The target was the ATP-dependent Clp protease proteolytic subunit from Streptacidiphilus.

Target sequence: MPTDRLRDPFREQLLEQRVVTLTGPLDDTACAEAAAELLHLDRADPGRELSLYLNSSGGALTPLLGLVDVVRSLACPVQTVCLGHAERTAAVLLAVGTPGRRVVMPQARLLLAHPSPETEPDGHPLAAEELMHHADSWERRLRAVEALLAEVTGTSVERVRHDLEHGLAMGAEQAVGYGLADTIGRRPPNG

Starting binder sequence: MDENSKAWAELYQRIAKTIGEQNPEFKEEVEKVLKEIEDMDDPFEIRRKIKKLLKKYREKKKKKQ

Computed backbone of the complex, before any changes:
Amino acid sequence: MPTDRLRDPFREQLLEQRVVTLTGPLDDTACAEAAAELLHLDRADPGRELSLYLNSSGGALTPLLGLVDVVRSLACPVQTVCLGHAERTAAVLLAVGTPGRRVVMPQARLLLAHPSPETEPDGHPLAAEELMHHADSWERRLRAVEALLAEVTGTSVERVRHDLEHGLAMGAEQAVGYGLADTIGRRPPNG
Amino acid sequence: MDENSKAWAELYQRIAKTIGEQNPEFKEEVEKVLKEIEDMDDPFEIRRKIKKLLKKYREKKKKKQ
Repeated sequence: MPTDRLRDPFREQLLEQRVVTLTGPLDDTACAEAAAELLHLDRADPGRELSLYLNSSGGALTPLLGLVDVVRSLACPVQTVCLGHAERTAAVLLAVGTPGRRVVMPQARLLLAHPSPETEPDGHPLAAEELMHHADSWERRLRAVEALLAEVTGTSVERVRHDLEHGLAMGAEQAVGYGLADTIGRRPPNG
Repeated sequence: MDENSKAWAELYQRIAKTIGEQNPEFKEEVEKVLKEIEDMDDPFEIRRKIKKLLKKYREKKKKKQ
């Protein structure tokens, strides 16, 4: 059976269970769709938990920060769950879940590392000051991510900056120890 | 080492080159920094060295205003 038609009904079934999924790149479209879904679910039942399932290598910094603002604005508690992997900006989304409700699955892989810089607009020569303003904008967004991660993990901003600059790969136990998540998800015993 | 760290280092190197091309008073300092970077393999050391140059550039531009 082709999966494209089933993806829309599958996503809708998860939404009925208050689960928003982010699988694959976190570009403008993916982040905007997730934000709209979270706001809709929050409005529909503002006291009931939402879940955000993550399986992503991350994406652009600006749509991430917009999505973080949405997540942190919700009235509902937000469970975040890392399924296969949460890298770069996706690791940030995991960590901004409601304290106590951030979950990594046992085989999950996480990576703290910088996102790639945006490519510059078109081929026109840029003045040094324009290039510096572009880089300053990116640096401000990176500093915002560093501060946010330090806040939600309890790790110093200096350590967060170091780990993002060098790249820090983690398994589930390390991610909990770092403060990116609170618990490791476990399957119930077969009974 | 993460490949995005290399992309960031390349961005900062382009900024430094552009400063030197567009501001004669900084040309010698930029060339010195770029020569020092040629021996570096670590993208974050490269980026940090260029950021020191950018800080000096900003400070001098601020004083002229």

All structures and binding effects described here came from computational predictions of the complex, not from measurements.

## Step 1: Positions 1, 4 and 15

M1P, N4F and I15F together weakened predicted binding, and the starting design remained the current lead. In helix 1, Asn4 had hydrogen-bonded to the backbone of target His114, and Ile15 had rested against target Leu131. Phenylalanine cannot make that side-chain bond and needs more room, but the variant could not be placed reliably, so the cause was uncertain.

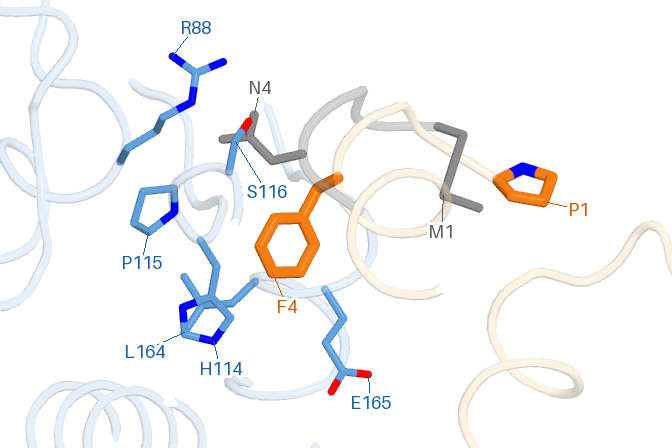
N4F and M1P near target Arg88, His114, Pro115 and Ser116, with old side chains gray, new ones orange and target residues blue. In every panel, a dashed line is a polar contact in that particular model; the description keeps to bonds found in a majority of the models.

## Step 2: Positions 2, 48 and 51

D2E, R48A and K51A were predicted to be neutral and were not kept. Glu2 preserved the salt bridge to target Arg88, while Arg48 had only grazed the target. Ala51 gave up a salt bridge to target Glu139 but also removed a positive charge near target Arg143, effects that may have cancelled.

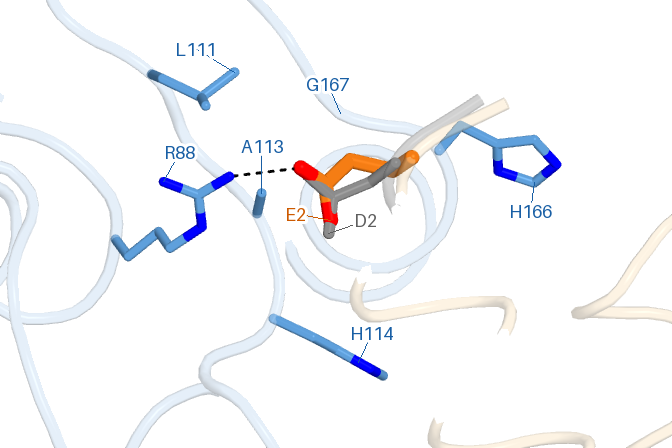
D2E beside target Arg88, Ala113 and His114.

## Step 3: Position 54

L54M increased predicted affinity and became the current lead. Both side chains packed from helix 3 against target Met132, but the longer, more flexible methionine may have fitted it better. Binder Asn4 also gained a hydrogen bond to target Ser116, and binder Tyr57 reached target Glu129.

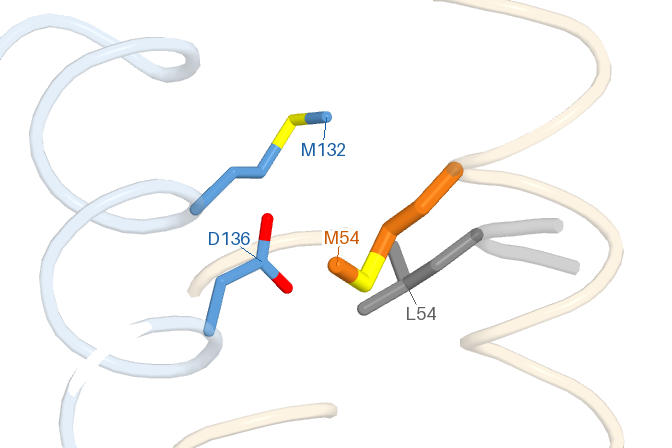
L54M with target Met132 and Asp136.

## Step 4: Position 38

E38A left predicted binding about the same and was dropped. This helix 2 position had no stable contact with the target as either glutamate or alanine.

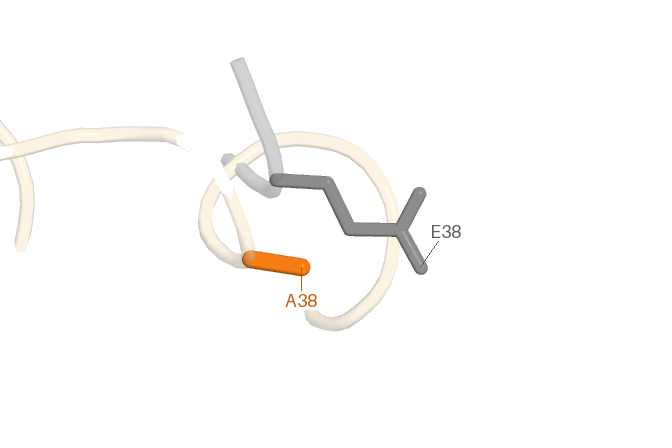
E38A, with no target residue close enough to be drawn.

## Step 5: Position 14

With R14P, the binder was far less likely to bind, by the model, and the change was discarded. Arg14 had formed a salt bridge with target Glu120. Proline removed that charge and may have distorted helix 1, though no reliable binding pose emerged to confirm this.

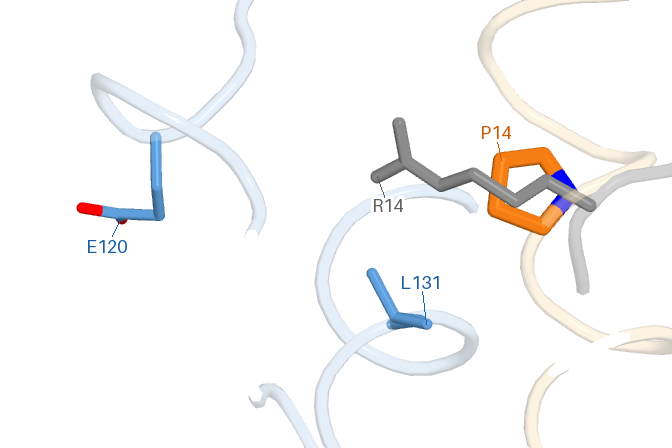
R14P near target Glu120 and Leu131.

## Step 6: Position 11

L11P was predicted to be neutral, so the current lead stood. Leu11 had only brushed target Pro117 and Ala135, whereas Pro11 lay against target Trp138. The new contact may have offset proline's usual cost in a helix, but the contrast with position 14 was not fully explained.

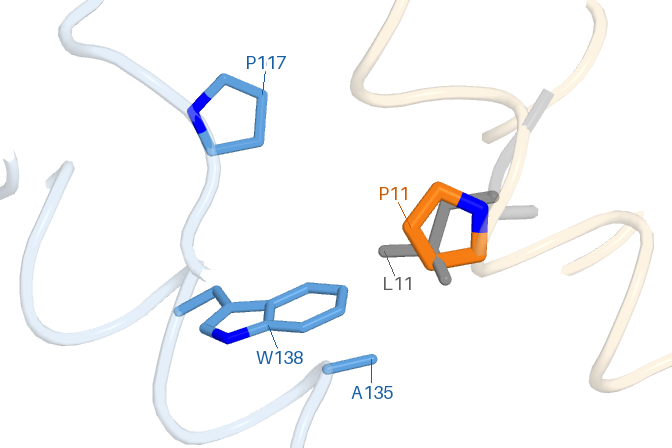
L11P among target Pro117, Ala135 and Trp138.

## Step 7: Positions 44, 47 and 54

Predicted affinity decreased with F44R, R47K and M54V, which were rejected. Arg44 kept contact with target Glu165 and added a hydrogen bond to target His166, Lys47 retained the salt bridge to target Glu139, and Val54 still touched target Met132. These contacts did not explain the decline, although valine's shorter reach and poorer helix propensity may have contributed.

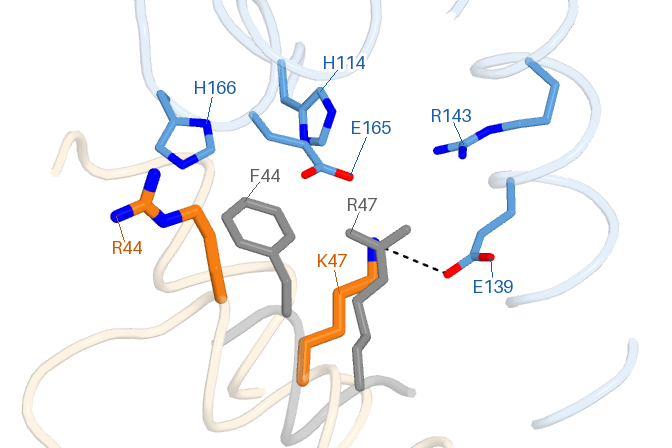
R47K and F44R with target Glu139, Arg143, Glu165 and His166.

## Step 8: Positions 4, 22 and 44

N4S, Q22E and F44V were predicted to strengthen binding and were carried forward together. Ser4 kept asparagine's hydrogen bonds to target His114 and Ser116 and added one to target Arg88, suggesting that a small hydroxyl suited this loop. Glu22 preserved the bond to the backbone of target Ala128. Val44 touched target His166 as well as Glu165, and binder Arg47 and Arg48 gained salt bridges to that glutamate. No single change could be credited.

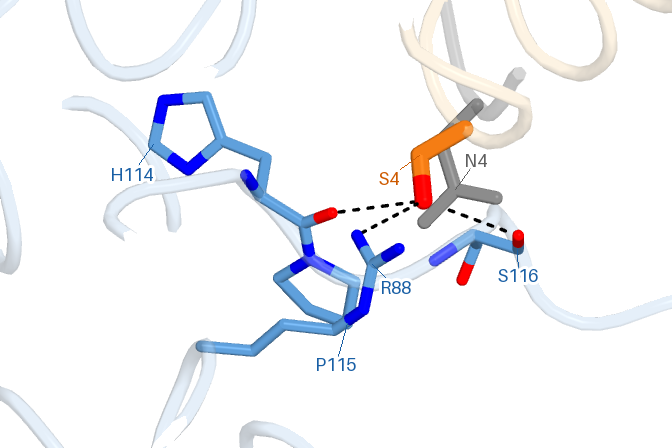
N4S beside target Arg88, His114, Pro115 and Ser116.

## Step 9: Positions 44 and 58

V44N and R58I were predicted to be deleterious and were set aside. Asn44 hydrogen-bonded to the backbone of target Glu165 but lost contact with target His166, while binder Ser5 lost its own bond to that backbone. Ile58 still lay against target Met132 but could not replace arginine's salt bridge to target Asp136. Either change could have been responsible.

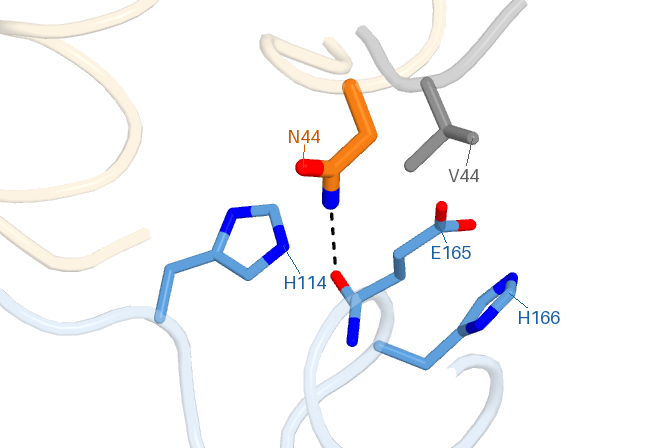
V44N near target His114, Glu165 and His166.

## Step 10: Positions 2, 18 and 47

Predicted affinity held roughly steady with D2A, T18A and R47Q, and none was adopted. Ala2 lost the salt bridge to target Arg88, Gln47 lost those to target Glu139 and Glu165, and Ala18 kept only its contact with target Ala128. A new backbone hydrogen bond between Ala2 and target His166, with binder Met1 packing alongside, may have compensated.

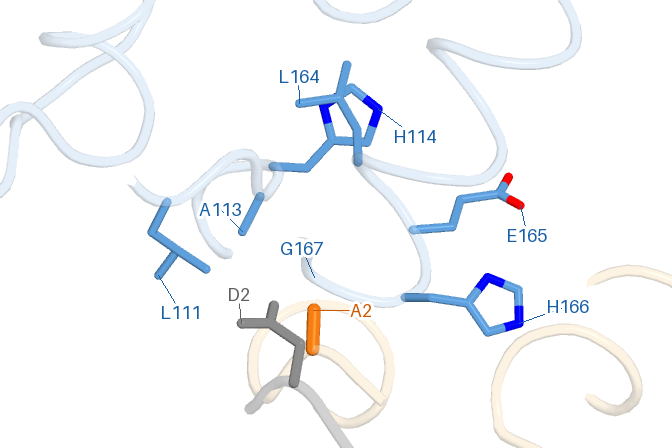
D2A with target Ala113, His114, His166 and Gly167.

## Step 11: Position 8

W8M made no clear difference to predicted binding and was not retained. Trp8 had hydrogen-bonded to the backbone of target Pro115 and nestled against target Pro117, Trp138 and Leu142. Met8 lost the bond and the Leu142 contact but still met Pro117 and Trp138, suggesting that hydrophobic filling mattered more than the ring itself.

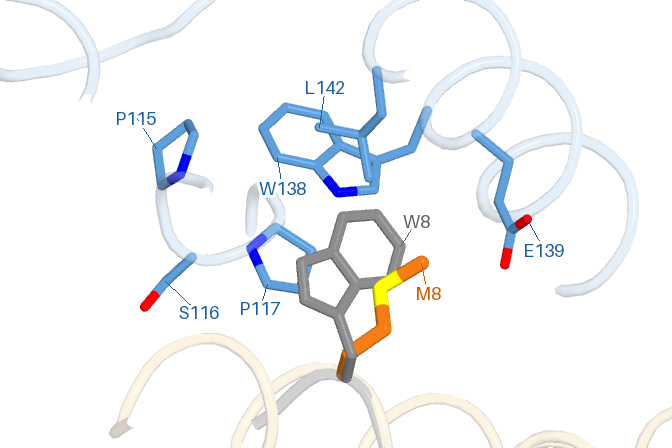
W8M among target Pro115, Pro117, Trp138 and Leu142.

## Step 12: Positions 5, 12 and 42

Predicted binding was much weaker with S5A, Y12I and D42A, leaving the current lead in place. Ser5 had hydrogen-bonded to the backbone of target Glu165, while Tyr12 had covered target Ala135 and bonded to target Glu139. Their replacements lacked hydroxyls and made no lasting contact. Asp42 had scarcely reached target His166, so the helix 1 losses were the likelier cause.

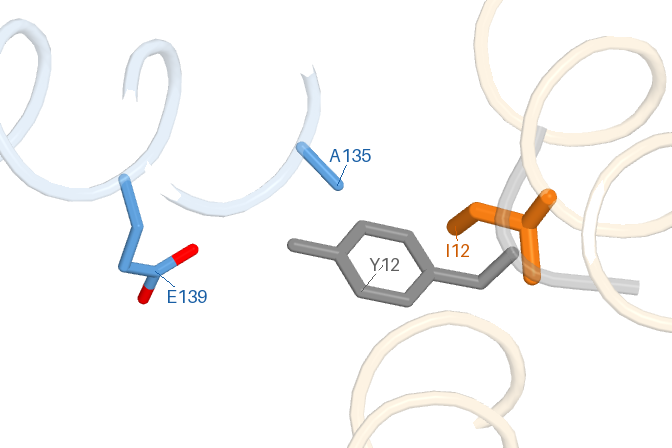
Y12I with target Ala135 and Glu139.

## Step 13: Positions 11 and 51

L11F and K51Q were predicted to be beneficial, and the pair entered the current lead. Where Leu11 had touched target Pro117, the broader Phe11 ring spread over target Leu131, His134 and Ala135. Gln51 replaced lysine's salt bridge to target Glu139 with a hydrogen bond, avoiding like charge near target Arg143. The binder's N-terminus also gained contacts with target His166 and Gly167. Better packing and less repulsion were both plausible reasons.

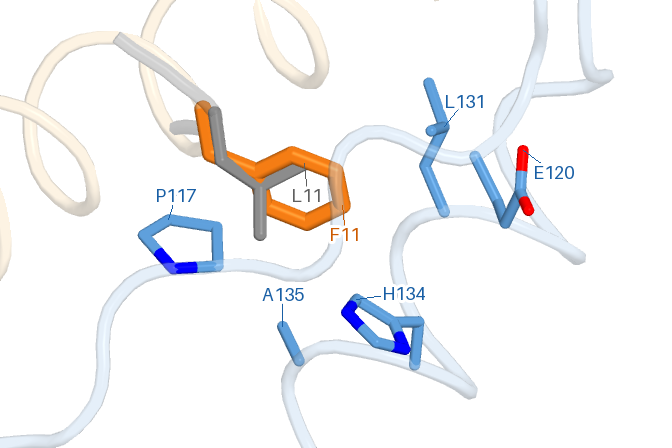
L11F among target Pro117, Leu131, His134 and Ala135.

## Step 14: Positions 13, 54 and 60

Q13I, M54L and K60W together had a neutral predicted effect and were not taken up. Binder positions 13 and 60 made no persistent target contact before or after. Leu54 only skimmed target Met132, and binder Arg47 lost its salt bridge to target Glu165, though binder Trp8 regained contact with target Leu142.

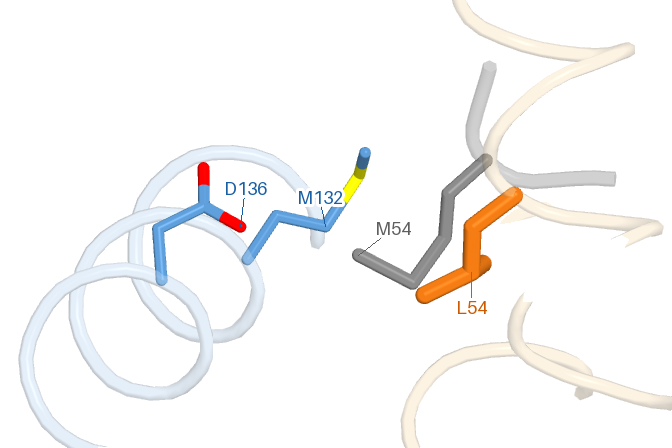
M54L near target Met132 and Asp136.

## Step 15: Position 54

M54L alone was predicted to weaken binding, so methionine stayed. Leu54 still packed against target Met132, but binder Ser4, Phe11 and Arg47 lost their respective contacts with target Arg88, Leu131 and Glu165. This agreed with step 3 and suggested that methionine helped seat the whole binder. The contacts did not show why leucine was tolerated in step 14.

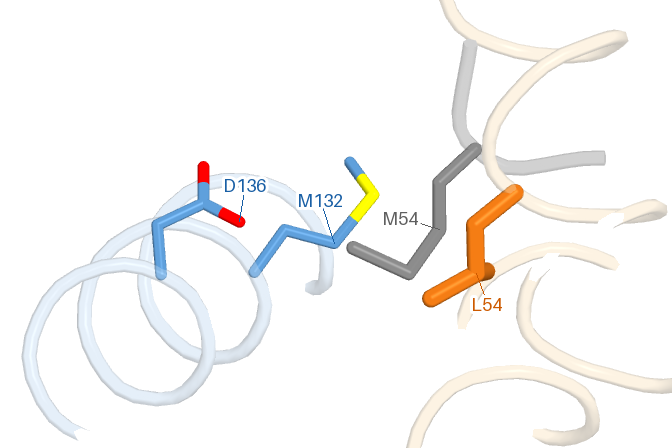
M54L beside target Met132 and Asp136.

## Step 16: Positions 7 and 47

Predicted affinity decreased sharply with A7V and R47H, and neither was kept. His47 made a hydrogen bond to target Glu139 in place of arginine's salt bridges to that residue and target Glu165. Val7 still met target Pro117, but binder Asp2 and Ser4 lost bonds to the target's backbone. Since losing Arg47 had been tolerated in step 10, crowding by the branched valine may have contributed, though the changes were not tested separately.

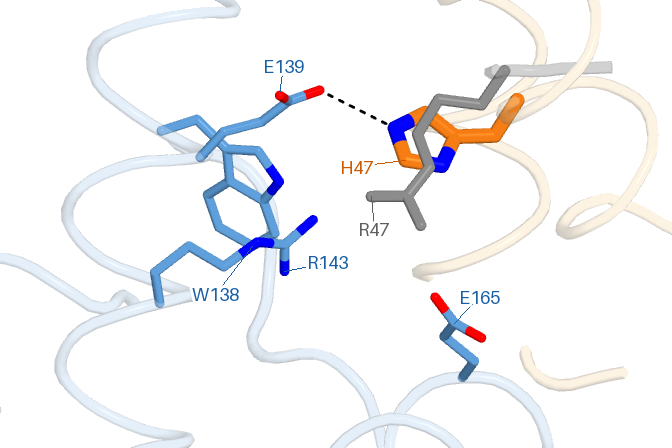
R47H with target Trp138, Glu139, Arg143 and Glu165.

## The final design and what the target favored

The best design came from step 13 and carried N4S, L11F, Q22E, F44V, K51Q and L54M. Its predicted binding was far stronger than that of the starting design, and its interface was modelled with confidence.

Final binder sequence: MDESSKAWAEFYQRIAKTIGEENPEFKEEVEKVLKEIEDMDDPVEIRRKIQKLMKKYREKKKKKQ

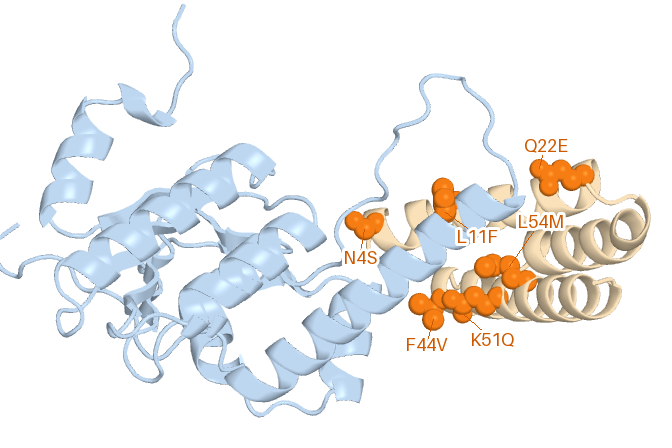
The whole final complex, with the target pale blue, the binder pale orange and side chains that differ from the start as orange spheres.

The predictions favored hydrophobic coverage of the target's helix from Ala128 to Trp138, supplied by binder helices 1 and 3. Methionine at binder position 54, against target Met132, was the only gain isolated as a single change. Binder Phe11 and Ile15 covered target Leu131, and position 8 accepted tryptophan or methionine against target Pro117 and Trp138.

Around this core, the favored designs placed small polar side chains, binder Ser4 and Ser5, against the target's backbone at His114 and Glu165. Target Glu139 was met by binder Tyr12, Arg47 and a neutral Gln51, the last avoiding extra positive charge near target Arg143. At the edges, binder Glu22 bonded to target Ala128, Val44 packed against target Glu165, and Arg58 paired with target Asp136.

The predictions argued most directly against proline at binder position 14 and, less consistently, leucine at 54. On evidence from combined changes, they also disfavored removing the hydroxyls at 5 and 12, adding bulk at 4, 7 or 15, placing arginine or asparagine at 44, and replacing Arg47 with lysine or histidine or Arg58 with isoleucine. Changes away from the interface brought no evident predicted gain.